Biochemist: The target is the regulatory protein AsnC from Mariniblastus fucicola.

Target sequence: MINVQFVRLVEVVLGMPEQFDYQIDELDASLLGELQHDARIGVLELSRRLGVARGTVQARLDRMVEAGVIRNFAANLSLDALGYHVKAYVTVEVKEGQIESVVQPLAKIDEVVEVHSVAAQGDLLCLIAARSNQHLMDVLEKVLTIPDIARTSTAIVLKTQIENRCHQLLASKEV

Starting minibinder: SMLYRVHAAEYGDHFNLLTLKSEKIARDGKTVYRHVANLWATRQRKFMRWWVEIDEAGNVLSARHREIRESQVN

Every structure and effect on binding here is computed, not measured.

The first design carries N16D and K21D. The binder's Asn16 grazes the target's Asn133, and its Lys21 rests against the target's Ser153. Is the pair expected to enhance or reduce affinity?

Structural biologist: Expected to enhance it greatly, so this becomes the incumbent, the design to beat. Asp16 remains peripheral, while Asp21 hydrogen-bonds to Ser153. A short carboxylate may suit that hydroxyl better than lysine does, though the two mutations share the credit.

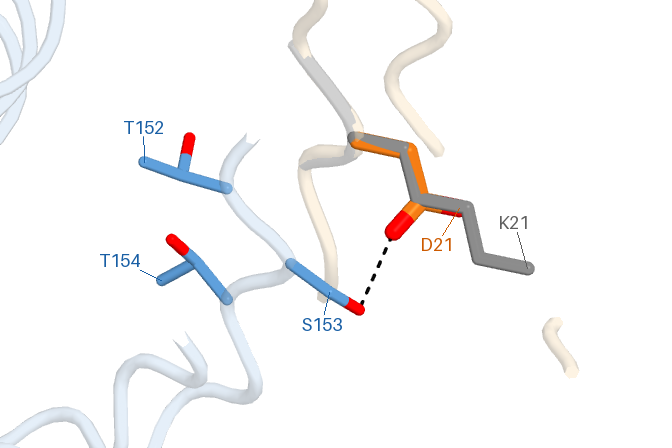
K21D beside the target's Ser153, with the old side chain gray, the new one orange and target residues blue. Dashes in these pictures mark polar contacts in a single prediction; only those that persist from model to model count as bonds in the text.

Biochemist: Next are F15L and L17I. The binder's Phe15 makes a backbone hydrogen bond with the target's Asn133 and lies against Met137; Leu17 touches the target's Met137 and Ile156. Do they raise, lower or preserve binding?

Structural biologist: They lower predicted binding sharply. Ile17 keeps its partners, but Leu15 loses both interactions. Leucine may be too small to stand in for the ring, though isoleucine's different branching could also matter.

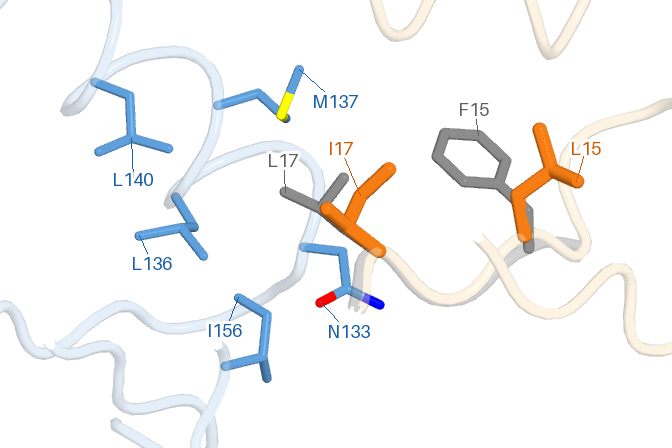
F15L and L17I near the target's Asn133, Met137 and Ile156.

Biochemist: Would the binder do better or worse with M2L and D21E? Its helical Met2 brushes the target's Glu141, and Asp21 bonds to the target's Ser153.

Structural biologist: Worse, by prediction. Leu2 gains a backbone hydrogen bond with Glu141, and Glu21 both bonds to and presses against Ser153. The contacts don't explain the decline.

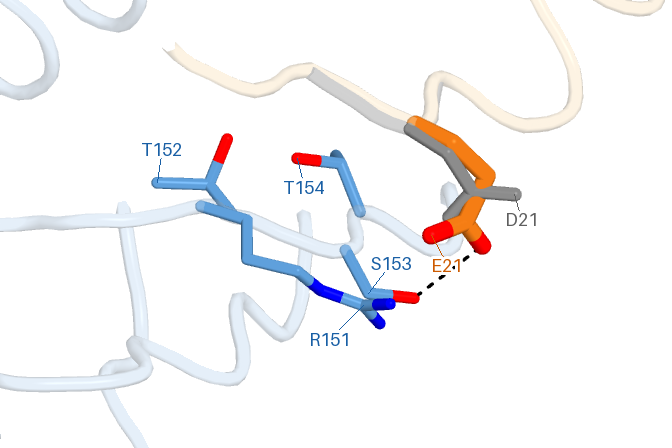
D21E beside the target's Ser153.

Biochemist: What's the verdict on L20Y with H35I: tighter, looser or the same? The binder's Leu20 pairs backbone to backbone with the target's Thr154, and His35 skims the target's Leu144.

Structural biologist: Much looser, in the model. Tyr20 keeps the pairing and reaches the target's Met137, Leu140 and Thr154, while Ile35 only grazes its Glu141. The ring may crowd the space where the target's strand meets its helix.

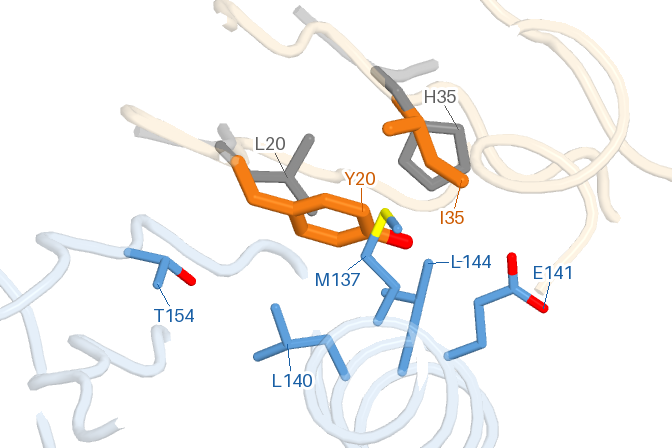
L20Y and H35I near the target's Met137, Leu140, Glu141 and Thr154.

Biochemist: The binder's Leu17 sits against the target's Met137 and Ile156, and Leu18 pairs with that isoleucine's backbone. How does predicted affinity change with L17N and L18D?

Structural biologist: It falls steeply, and no reliable bound arrangement emerges. Polar groups probably suit this greasy patch poorly, and both asparagine and aspartate are weak strand formers.

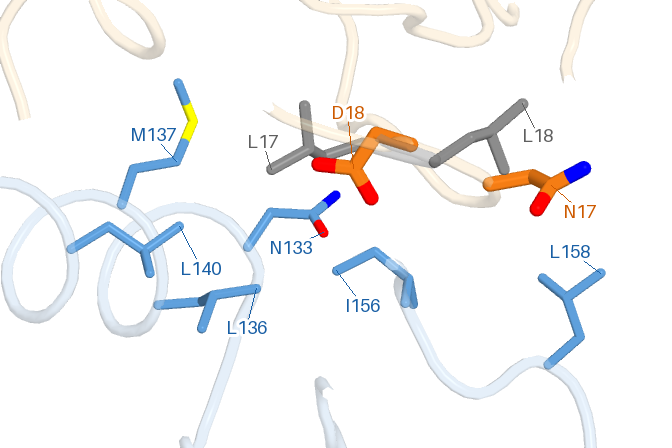
L17N and L18D laid onto the earlier pose, near the target's Met137 and Ile156.

Biochemist: Now L20K and K24H. The binder's Leu20 pairs with the target's Thr154. Lys24 pairs with the target's Ala150, leans on Leu144 and hydrogen-bonds to the backbone of Leu144, Ile146, Pro147 and Ile149. Do these mutations reduce affinity?

Structural biologist: Yes, the predicted loss is large, and the binder cannot be placed with confidence. Lysine's amine seems suited to the carbonyls where the target's helix ends, which histidine may not reach. Lys20 may also bring charge into hydrophobic surroundings.

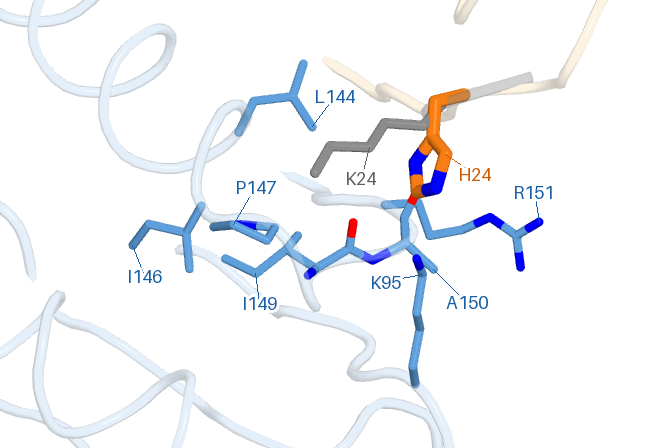
K24H laid onto the earlier pose, near the target's Leu144, Ile146, Pro147 and Ile149.

Biochemist: Are F15Y and K24Q expected to enhance or reduce affinity? The binder's Phe15 contacts the target's Asn133 and Met137, and Lys24 engages the target's loop after Leu144.

Structural biologist: Expected to reduce it greatly. Tyr15 keeps the Asn133 bond but leaves Met137. Gln24 still bonds to the target's Leu144, Ile149 and Ala150, but not Ile146 or Pro147. A neutral amide is plausibly a poor substitute for a charged amine there.

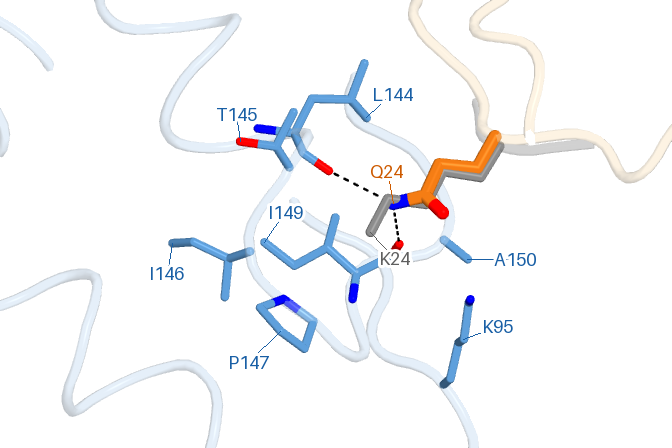
K24Q near the target's Leu144, Ile146, Pro147 and Ile149.

Biochemist: Do D16Y and Y33W raise, lower or preserve binding? The binder's Asp16 hardly meets the target's Asn133, and Tyr33, on the second strand, lies against the target's Leu144.

Structural biologist: They roughly preserve predicted binding, and the incumbent stays. Tyr16 is still peripheral. Trp33 spreads over the target's Glu141, Leu144 and Thr145, but the binder's Leu17 loses its packing, so gains and losses may cancel.

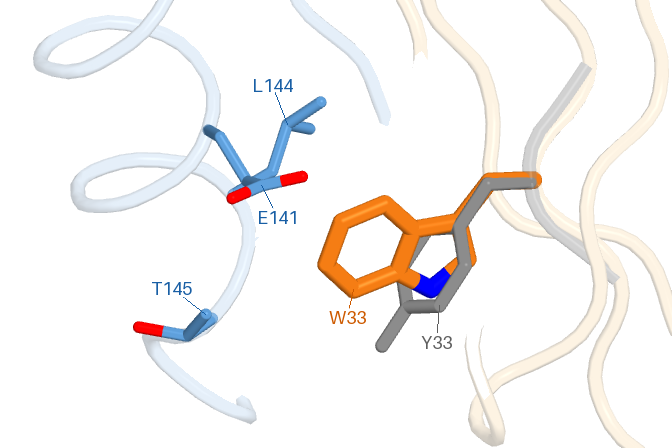
Y33W against the target's Glu141, Leu144 and Thr145.

Biochemist: Would binding be better or worse after L20Q and K24Y? The binder's Leu20 pairs with the target's Thr154, and Lys24 bonds to the backbone from the target's Leu144 into the loop.

Structural biologist: Far worse, the prediction says, with no trustworthy docked structure. Tyrosine probably cannot mimic a slender, charged lysine, and glutamine gives up leucine's hydrophobicity. Either could be responsible.

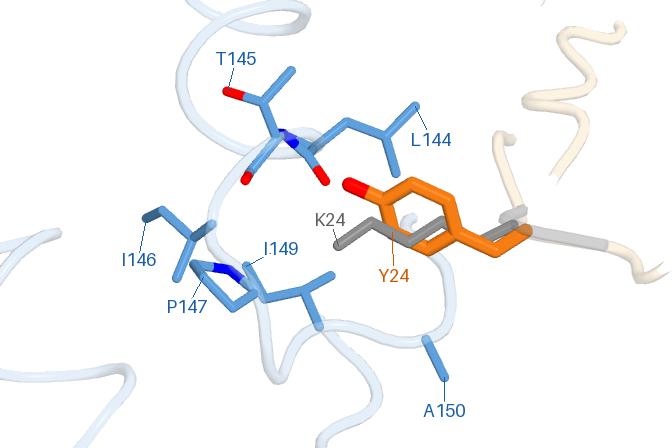
K24Y laid onto the earlier pose, near the target's Leu144, Ile146 and Ile149.

Biochemist: And H7L with A57D: tighter, looser or the same? The binder's helical His7 just reaches the target's Met137, while Ala57, in a loop, has no consistent contact.

Structural biologist: Predicted tighter, and this becomes the incumbent. Leu7 settles against Met137, while Asp57 stays out of contact. A nonpolar neighbor for methionine is the likelier explanation, though it isn't tested alone. The binder's Tyr33 also gains the target's Thr145, and Lys24 gives up its bond to the target's Pro147, which appears dispensable.

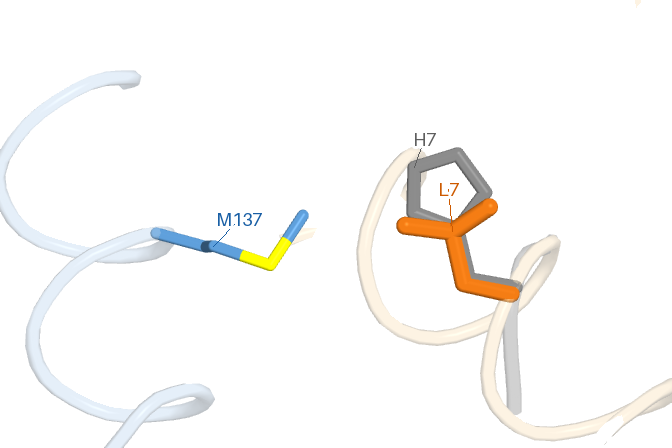
H7L beside the target's Met137.

Biochemist: What happens to predicted affinity with E10R and L20H? The binder's Glu10 has no lasting target contact, and Leu20 pairs with the target's Thr154.

Structural biologist: It falls. Arg10 finds no steady partner either. His20 keeps the pairing and touches the target's Leu140, where a polar ring may fit less comfortably than leucine.

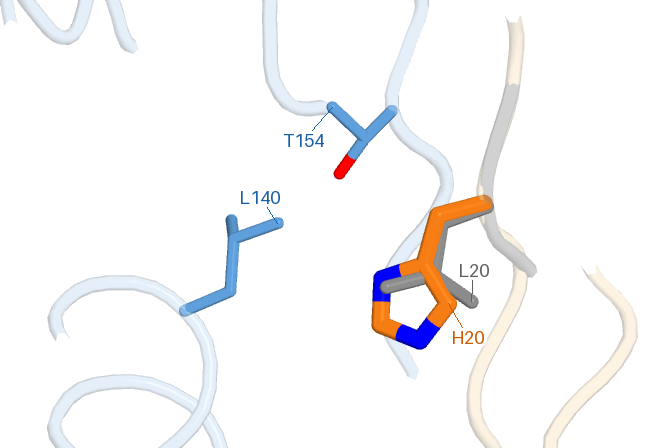
L20H near the target's Leu140 and Thr154.

Biochemist: Do S1Y and K24R reduce affinity? The binder's Ser1 touches the target's Met137 and Glu141 and makes a backbone bond with Asp138. Lys24 now nestles against the target's Leu144, Thr145 and Ile149, alongside its hydrogen bonds.

Structural biologist: Yes, predicted affinity drops. Tyr1 contacts Asp138 and Glu141 but leaves Met137. Arg24 retains the hydrogen bonds yet loses the packing, suggesting that this site needs lysine's shape as well as its charge.

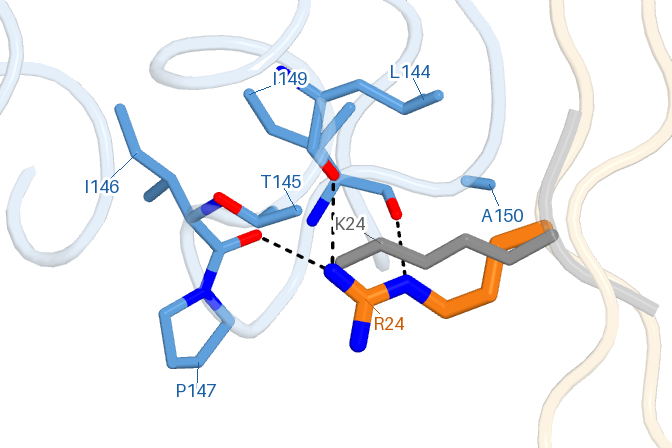
K24R near the target's Leu144, Thr145, Ile146 and Ile149.

Biochemist: Are D16N and L20Y expected to enhance or reduce affinity? The binder's Asp16 skims the target's Asn133, and Leu20 pairs with the target's Thr154.

Structural biologist: Expected to reduce it sharply. Asn16 stays marginal, while Tyr20 again presses on the target's Met137 and Leu140. Both Tyr20 designs fare badly with different companion mutations, which points toward the ring despite its extra contacts.

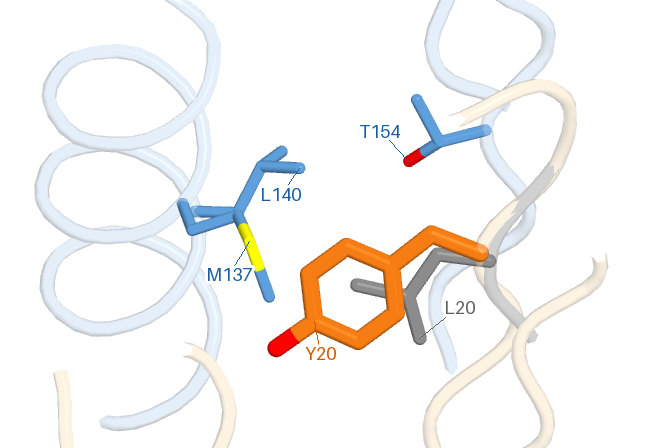
L20Y near the target's Met137, Leu140 and Thr154.

Biochemist: Do M2Q and Y33F raise, lower or preserve binding? In this incumbent, the binder's Met2 has a backbone hydrogen bond with the target's Glu141, and Tyr33 covers the target's Leu144 and Thr145.

Structural biologist: Predicted binding is about preserved, so neither is kept. Gln2 only brushes Glu141, while Phe33 covers the same residues as tyrosine. The hydroxyl looks unnecessary.

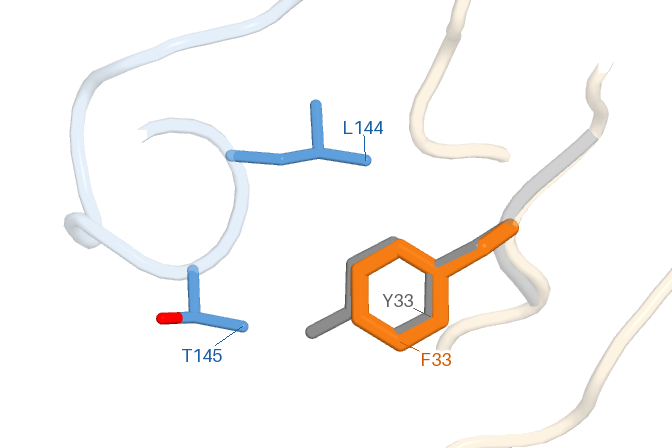
Y33F against the target's Leu144 and Thr145.

Biochemist: Better or worse with M2T and T19H? The binder's Met2 bonds to the target's Glu141, and Thr19 grazes the target's Thr154.

Structural biologist: Neither; predicted binding is similar, and the incumbent stands. Thr2 keeps the backbone bond. His19 hydrogen-bonds to the target's Ser153 and touches Thr154 and Ala155, but the binder's Asp21 stops packing against that serine, perhaps offsetting the gain.

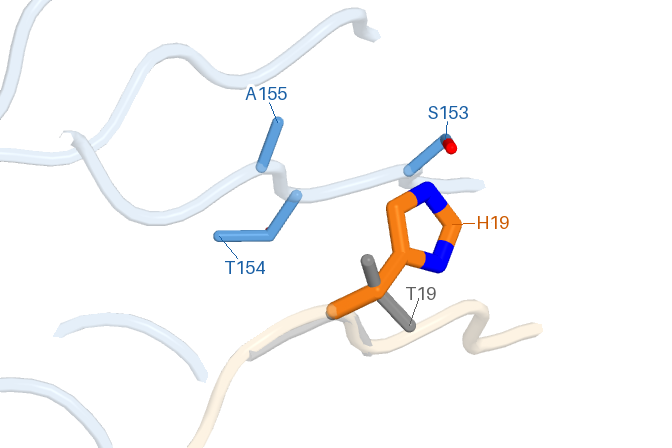
T19H near the target's Ser153, Thr154 and Ala155.

Biochemist: Your verdict on Y4R and K24N? The binder's Tyr4 rests on the target's Gln134 and Met137, and Lys24 engages the target's Leu144 and the following loop.

Structural biologist: Looser, as modelled. Arg4 keeps both contacts and adds a salt bridge to the target's Asp138. Asn24, however, loses the bond to the target's Ile146 and the packing on Thr145 and Ile149. Its short, neutral side chain may cost more than the bridge returns.

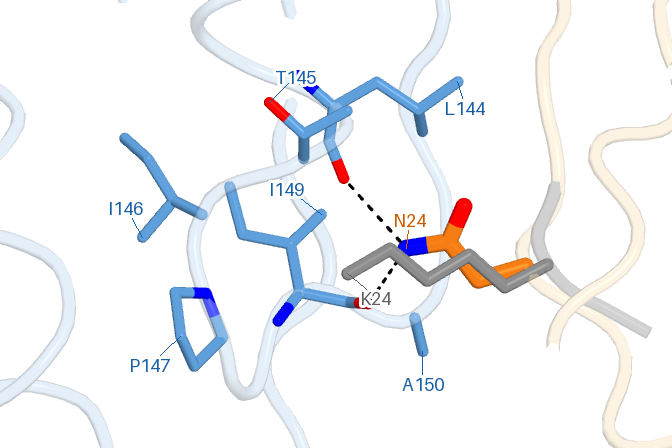
K24N near the target's Leu144, Thr145, Ile146 and Ile149.

Biochemist: How does predicted affinity respond to Y4M and F15M? The binder's Tyr4 touches the target's Gln134 and Met137, and Phe15 retains its backbone bond with the target's Asn133.

Structural biologist: It falls. Met4 keeps the same partners, but Met15 loses the bond and the binder's Leu7 slips off Met137. The rings may help hold this part of the binder in shape.

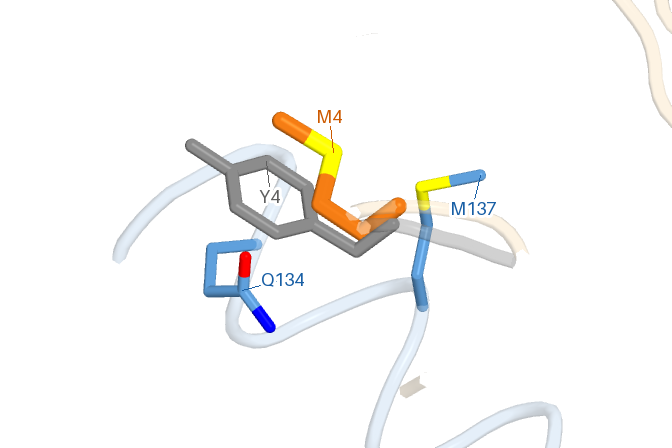
Y4M beside the target's Gln134 and Met137.

Biochemist: Which design comes out best overall?

Structural biologist: The one carrying H7L, N16D, K21D and A57D. It is predicted to bind far better than the start, with a confidently modelled interface.

Its sequence is: SMLYRVLAAEYGDHFDLLTLDSEKIARDGKTVYRHVANLWATRQRKFMRWWVEIDEDGNVLSARHREIRESQVN

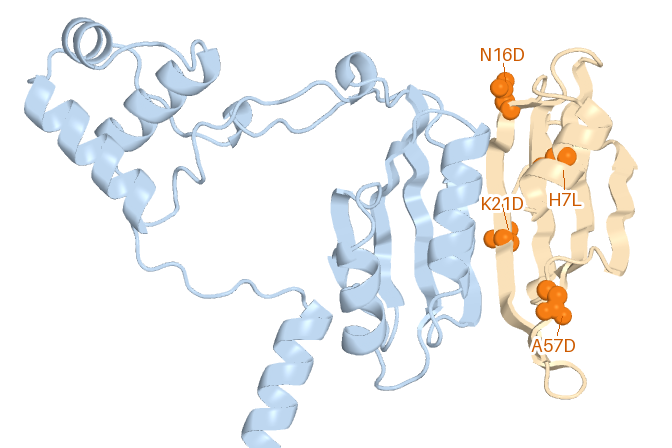
The final complex, with the target pale blue, the binder pale orange and the changed side chains as orange spheres.

Biochemist: So what does this target want from a binder?

Structural biologist: The predictions favor a strand whose residues 18, 20, 22 and 24 pair with the target's backbone at Ile156, Thr154, Thr152 and Ala150. Along that binder strand, they favor lysine at 24 for the carbonyls at the target's helix end, aspartate at 21 for the target's Ser153, phenylalanine at 15 and leucines at 17, 18 and 20. The target's Met137 suits nonpolar company from the binder's Tyr4, Leu7 and Leu17, and its Leu144 suits an aromatic ring at binder position 33. Binder positions 2, 16 and 19 appear more forgiving.

They argue against replacing the binder's Lys24 or Phe15, putting rings or polar groups at 20, or making 17 and 18 polar. Because the mutations come in pairs, each preference is an inference, and extra contacts alone do not promise tighter predicted binding.